Q: The target is an HK97 gp10 family phage protein from Gemella.

Target sequence: MSNIISIGISDFGLQEYLETYPLKVHIIADKAAYKAAKEGRALLLVTSPVKSGRYARGWSVRNNTTVASGIEYVVHNKNSPYSVHLLEDGHEMFIRGVYTGKRVAGIPHFEKAKEKAGDLFEQYFDDGLRSLD

Starting minibinder: MEFRLTMNKDEMQEKLMRFVAEHLLEKLEKLFEDFAKENDDDEDYKKLKEKIEKLKKELKSTDGGEALDKVLDLIKEVFEYIARKRR

Predicted complex (target, then binder):
Amino acid sequence: MSNIISIGISDFGLQEYLETYPLKVHIIADKAAYKAAKEGRALLLVTSPVKSGRYARGWSVRNNTTVASGIEYVVHNKNSPYSVHLLEDGHEMFIRGVYTGKRVAGIPHFEKAKEKAGDLFEQYFDDGLRSLD
Amino acid sequence: MEFRLTMNKDEMQEKLMRFVAEHLLEKLEKLFEDFAKENDDDEDYKKLKEKIEKLKKELKSTDGGEALDKVLDLIKEVFEYIARKRR
């Protein structure tokens, strides 16, 4: 490494970025993912199909972050986890175990929330990075 | 069925390196513009200005590690140019 070039790069603040910012970026990513997950859940609460309300109330945010995996927040339905696909995409109708010949139409809610939460995560992370300067 | 919001360590590092590359290039551009107020007709100056502008356009589509490497190389070129002009 050239002494002249190294001195110039240090004057540009490269050392600070590489040594101090990894923790800041991790914190930014954590906050962004949590906020986006909570907002995705909020959208699911109001857009989910409702009969008793138990399905809609089942949406929850779980932190699965590990040292190995990095940041991971999961939005899941803890009341009716197997119903999500059926309600989103629709399903064949059975009465007392007998197929009626009819299909119950889906009610889109899950994919919309997933897409919105992903967009918000990216936006909140980018906003957090820009706030470093 | 569930969905996940994830960013692993490699993704965080790539995004950090891109962020650094963008800010170093911005600093380099300012330094080069300030120097250029005294040296505006040089063919070597025009080539470096074109390289800076080209890299600015490419940075968003370039991997963060590659982006940082390119910016560091360009910083080296600009400093060598400035050293030649100052003698």

How does this design sit on the target?

A: All structures and outcomes here come from computed predictions, not measurements. The binder's N-terminal strand pairs with a target strand, with Phe3, Leu5 and Met7 making backbone hydrogen bonds to target Val75, Tyr73 and Ile71. Helix 1 lies across target Tyr17, Tyr21, Val25 and Phe125, and joins helix 3 in surrounding Phe12 of a target loop. Each step mutates the parent, meaning the best design so far.

Q: What happens with Met7 to Phe and Leu28 to Ile?

A: The modelled interface deteriorates sharply, and the binder cannot be placed with confidence. In the parent, Met7 on the strand rests against target Phe121 and Phe125, while Leu28 in helix 1 touches target Phe12. A rigid ring may not fit where flexible methionine does, or beta-branched isoleucine may disturb the helix, but this step cannot separate the two.

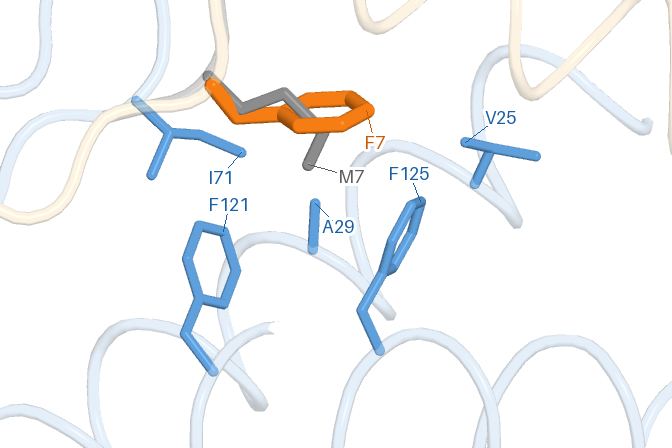
Binder Met7 to Phe, with the old side chain gray, the new one orange, and target residues including Phe121 and Phe125 blue. Throughout, dashed lines are the polar contacts of just the one model drawn; a bond that most other predictions lack is treated as absent in the text.

Q: And Met12 to Gln with Lys15 to Leu, both in helix 1?

A: This pair is expected to hurt and is dropped. Gln12 keeps methionine's contacts with target Val25 and His26 but loses Ala29 and Ile71, although binder Met7 picks up Ala29. Leu15 lies against target Phe125, as lysine did. A polar amide may suit that largely nonpolar patch poorly, though removing the lysine's charge could also matter.

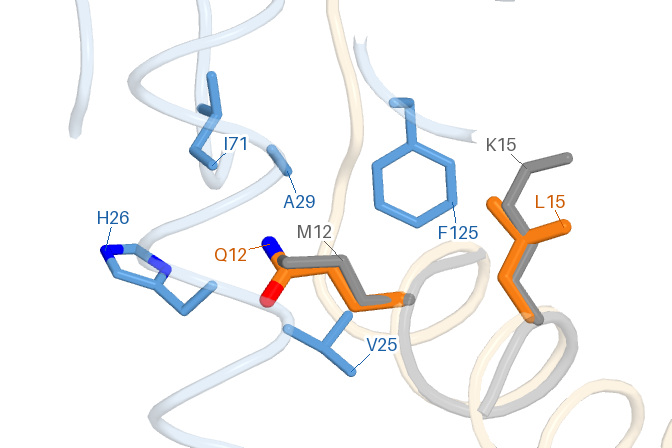
Binder Met12 to Gln and Lys15 to Leu, with target Val25, His26, Ala29, Ile71 and Phe125.

Q: What about Lys9 to Arg?

A: The modelled interface is essentially unchanged, so the parent stays. Either positive side chain, early in helix 1, only grazes target Val67. Elsewhere, binder Leu31 loses touch with target Phe12 at no apparent cost.

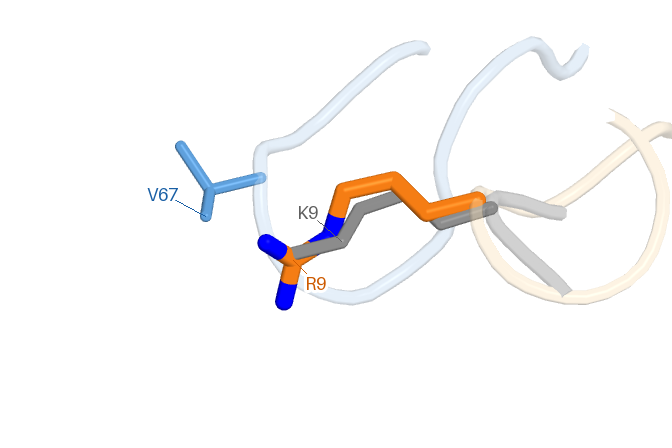
Binder Lys9 to Arg, with target Val67.

Q: How does Phe79 to Pro in helix 3 fare?

A: It is predicted to make little difference and is not kept. The ring's contacts with target Gly8 and Phe12 give way to a proline contact with target Ile7, and binder Lys9 gains a hydrogen bond to the backbone of target Val67. Proline usually disrupts helices, yet no net penalty shows here.

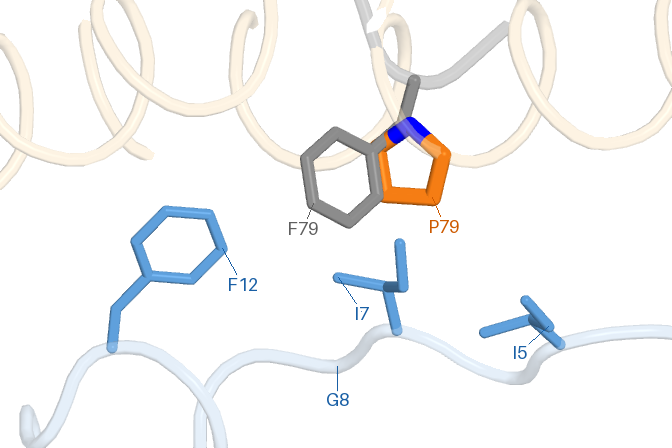
Binder Phe79 to Pro, with target Ile7, Gly8 and Phe12.

Q: What comes of Phe3 to Tyr with Leu16 to Phe?

A: The modelled interface holds level, and the parent stands. Tyr3 preserves the strand pairing and the contacts with target Val75, Phe110, Ala113, Lys114 and Ala117, suggesting room for a hydroxyl. In helix 1, Phe16 still meets target Tyr21 and Val25 but trades Pro22 for Tyr17. Binder Met12 also loses target Ile71.

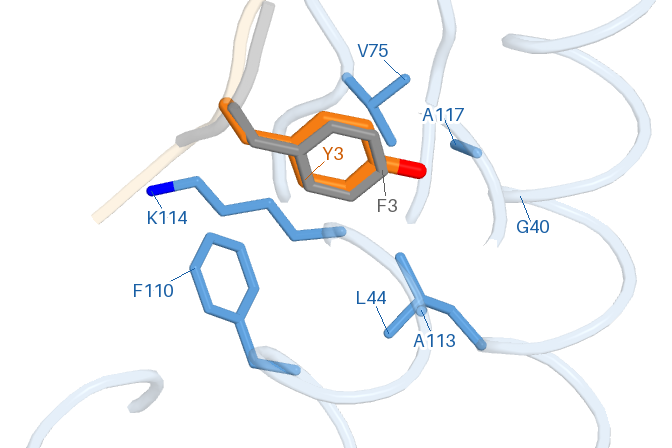
Binder Phe3 to Tyr, with target residues including Val75, Phe110 and Lys114.

Q: And His23 to Lys?

A: The modelled interface improves, making this the new parent. This helix 1 position gives up a hydrogen bond to target Asp133 and settles against target Tyr17. Binder Leu24 also gains contact with target Leu14, and binder Arg4 now rests against its salt-bridge partner, target Glu72. Lysine's long hydrocarbon stem suits an aromatic neighbour, which may explain part of the gain.

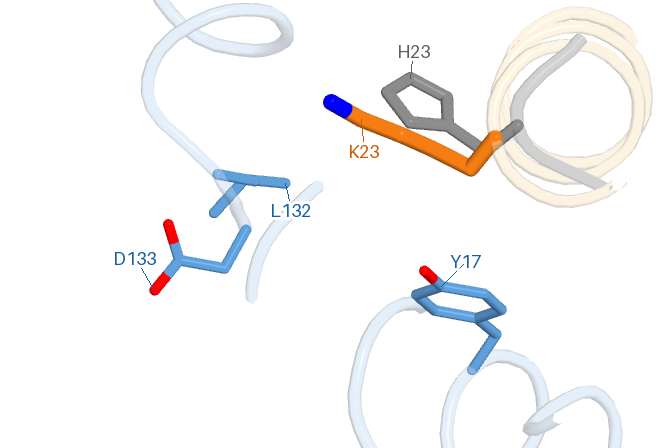
Binder His23 to Lys, with target Tyr17, Leu132 and Asp133.

Q: What do Met1 to Asp and Thr6 to Ser do?

A: Together they are expected neither to help nor to hurt, and are left behind. At the binder's tip, Asp1 retains target Val84 but loses His85, Phe110 and the backbone hydrogen bond to Pro81. On the strand, Ser6 touches target Glu72 just as threonine did. The lost contacts appear dispensable.

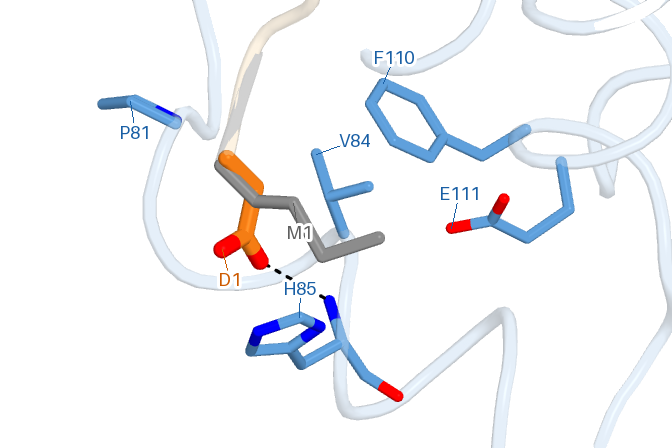
Binder Met1 to Asp, with target Pro81, Val84, His85 and Phe110.

Q: How about Leu72 to Val in helix 3?

A: The prediction hardly moves, and leucine stays. It reaches target Ile9 and Leu14 in the parent, whereas the shorter valine only brushes Leu14. Binder Arg4 also sits less snugly against target Glu72.

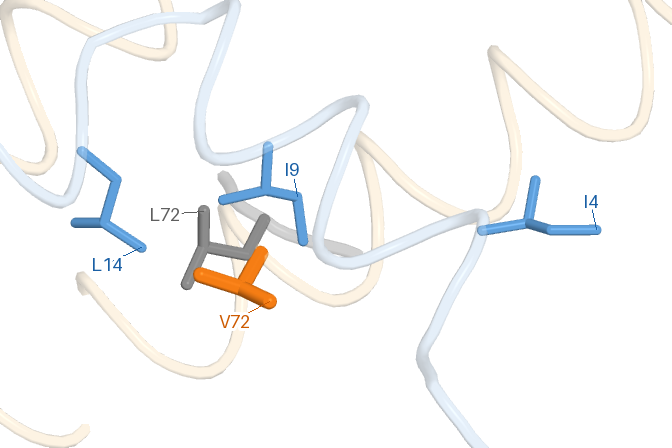
Binder Leu72 to Val, with target Ile4, Ile9 and Leu14.

Q: And Leu72 to Ile?

A: This also leaves the modelled interface much the same and is not adopted. Isoleucine only skims target Ile9 and Leu14, while binder Lys27 gains a hydrogen bond to the backbone of target Asp11. Both substitutions suggest that a tight fit at binder position 72 is not essential.

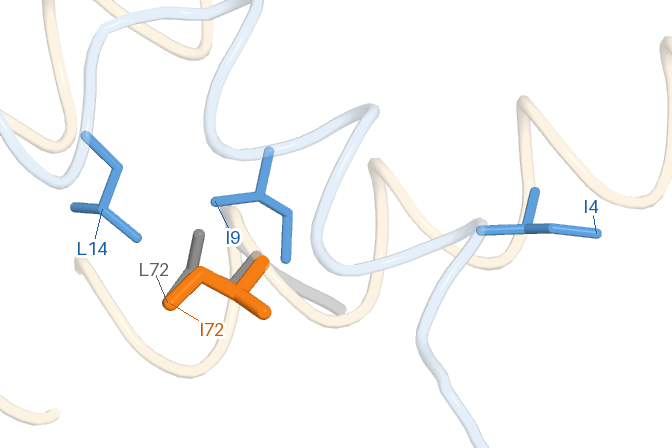
Binder Leu72 to Ile, with target Ile4, Ile9 and Leu14.

Q: What follows from Val20 to Glu?

A: The modelled interface deteriorates, so valine remains. It rests on target Tyr17 from helix 1, whereas glutamate finds no stable partner. Binder Lys23 loses Tyr17 too, and binder Phe19 loses target Tyr21 and Leu132 while gaining Arg130. A carboxylate probably suits this hydrophobic patch badly and unsettles its neighbours.

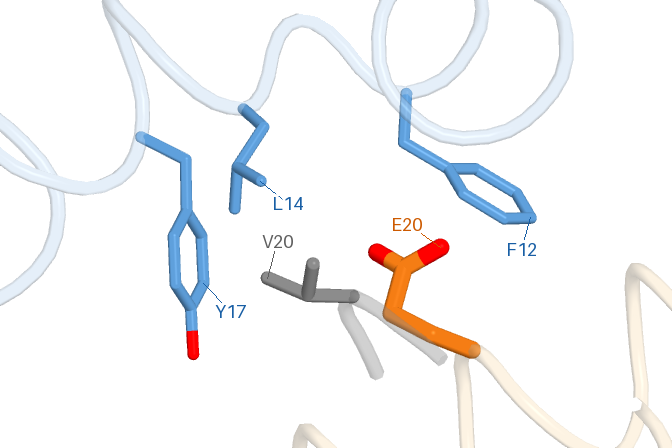
Binder Val20 to Glu, with target Phe12, Leu14 and Tyr17.

Q: What about Phe3 to Pro with Leu28 to Phe?

A: The pair is expected to hurt severely, yields no reliable binding pose, and is discarded. Proline lacks both the aromatic ring that meets target Phe110 and Lys114 and a backbone NH for pairing with target Val75. Phe28 might also crowd target Phe12, where leucine fitted. Either mutation or both could be responsible.

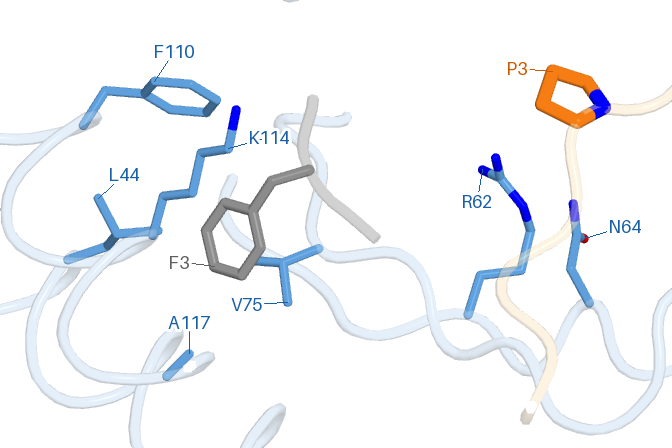
Binder Phe3 to Pro, laid onto the parent's pose, with target residues including Val75, Phe110 and Lys114.

Q: How does Arg4 to Tyr turn out?

A: No real change is predicted, and the parent is retained. Tyrosine gives up this strand position's salt bridge to target Glu72 but still lies against Glu72 and Val74, so covering that surface may be enough.

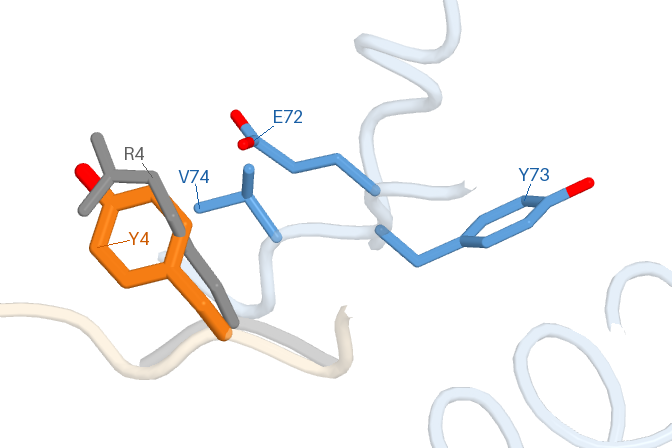
Binder Arg4 to Tyr, with target Glu72, Tyr73 and Val74.

Q: And Lys15 to Arg with Val20 to Ile?

A: Together these are expected to help, and both enter the parent. Arg15 keeps target Phe125 and adds salt bridges to target Glu122 and Asp126. Ile20 keeps target Tyr17 and extends to Leu18, while binder Leu68 loses target Leu14. Arginine's broad charged group and isoleucine's extra carbon are both plausible contributors, but neither is tested alone.

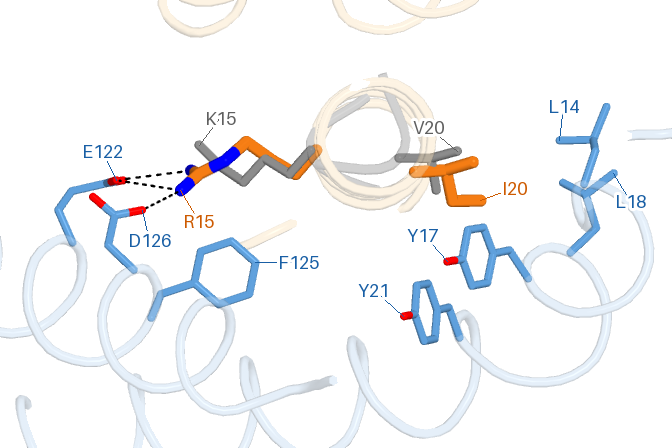
Binder Lys15 to Arg and Val20 to Ile, with target Tyr17, Leu18, Glu122, Phe125 and Asp126.

Q: What does Arg86 to Leu do?

A: It is neutral in the prediction and is not carried forward. Neither side chain, at the end of helix 3, makes lasting contact with the target. Binder Phe79 loses target Gly8 without evident effect.

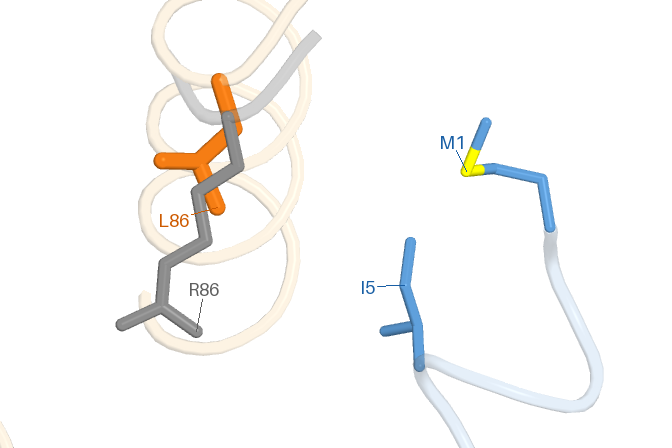
Binder Arg86 to Leu, with target Met1 and Ile5.

Q: How about Met12 to Leu?

A: With leucine the modelled interface improves, and this becomes the parent. Both side chains touch target His26 and Ile71, so the contacts do not explain the gain. Leucine is nonpolar, unlike the earlier glutamine, and less flexible than methionine, which might favor it.

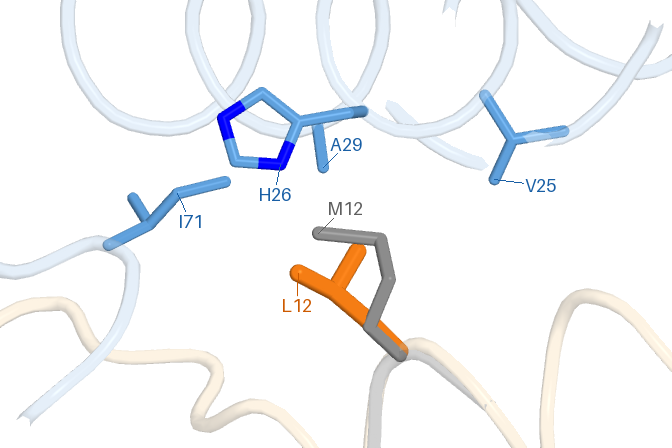
Binder Met12 to Leu, with target Val25, His26, Ala29 and Ile71.

Q: And Met7 to Ile?

A: The modelled interface is comparable, so methionine stays. Isoleucine keeps the backbone hydrogen bond to target Ile71 and the contacts with target Phe121 and Phe125, and now also leans on Ile71. Its branched, nonpolar side chain is generally at home in a strand.

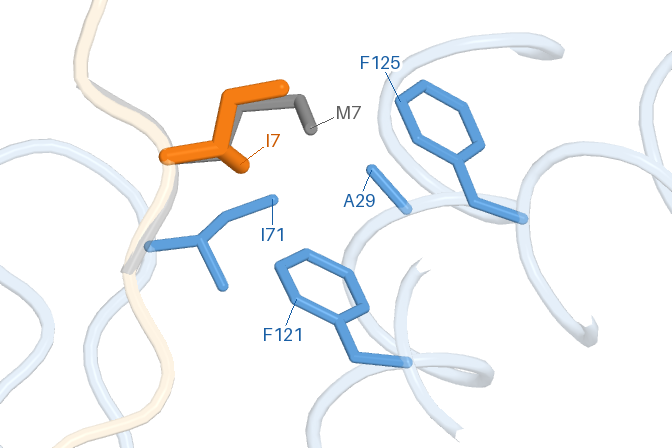
Binder Met7 to Ile, with target Ile71, Phe121 and Phe125.

Q: What happens with Met1 to Leu?

A: Little effect is expected, and the parent is unchanged. Leucine still touches target Val84 and Phe110 but loses His85 and the backbone hydrogen bond to Pro81. As with aspartate, the binder's tip seems forgiving.

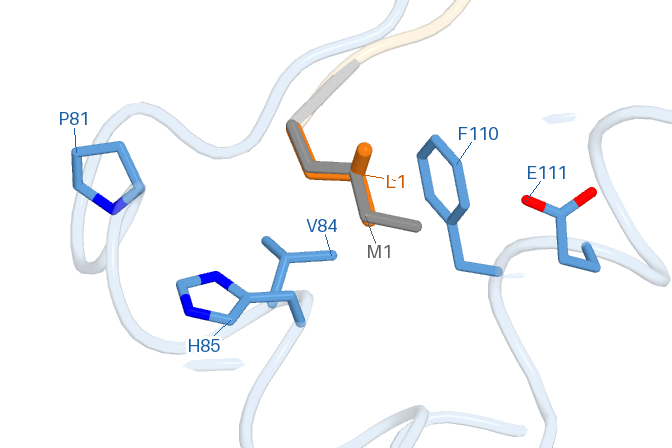
Binder Met1 to Leu, with target Pro81, Val84, His85 and Phe110.

Q: Which design is best overall?

A: It is the one carrying Met12 to Leu, Lys15 to Arg, Val20 to Ile and His23 to Lys, all in helix 1. Its interface is confidently predicted and greatly improved over the starting model.

Final sequence: MEFRLTMNKDELQERLMRFIAEKLLEKLEKLFEDFAKENDDDEDYKKLKEKIEKLKKELKSTDGGEALDKVLDLIKEVFEYIARKRR

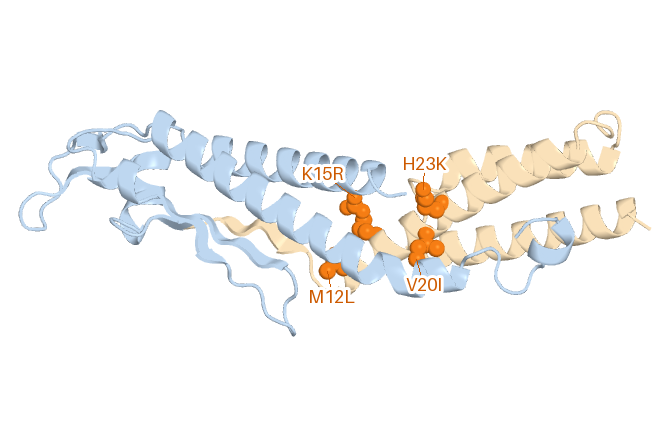
The final complex, with the target pale blue, the binder pale orange, and side chains that differ from the start as orange spheres.

Q: What does this target want from a binder?

A: The predictions favor a strand paired along target Ile71 to Val75, with an aromatic residue at binder position 3, leucine at 5, and methionine or isoleucine at 7. In helix 1 they favor leucine at 12, lysine at 23 against target Tyr17, and the combination of arginine at 15, facing target Glu122 and Asp126, with isoleucine at 20. Binder Leu24, Leu28, Leu31 and Ile75 give target Phe12 a nonpolar surround, though none is tested alone. Binder positions 1, 4, 6, 9, 16, 72, 79 and 86 tolerate the substitutions tried.

The predictions argue against glutamate at binder position 20, and against glutamine at 12 combined with leucine at 15. They most strongly disfavor phenylalanine at 7 with isoleucine at 28, and proline at 3 with phenylalanine at 28, each of which alters both the pairing strand and the surround of target Phe12.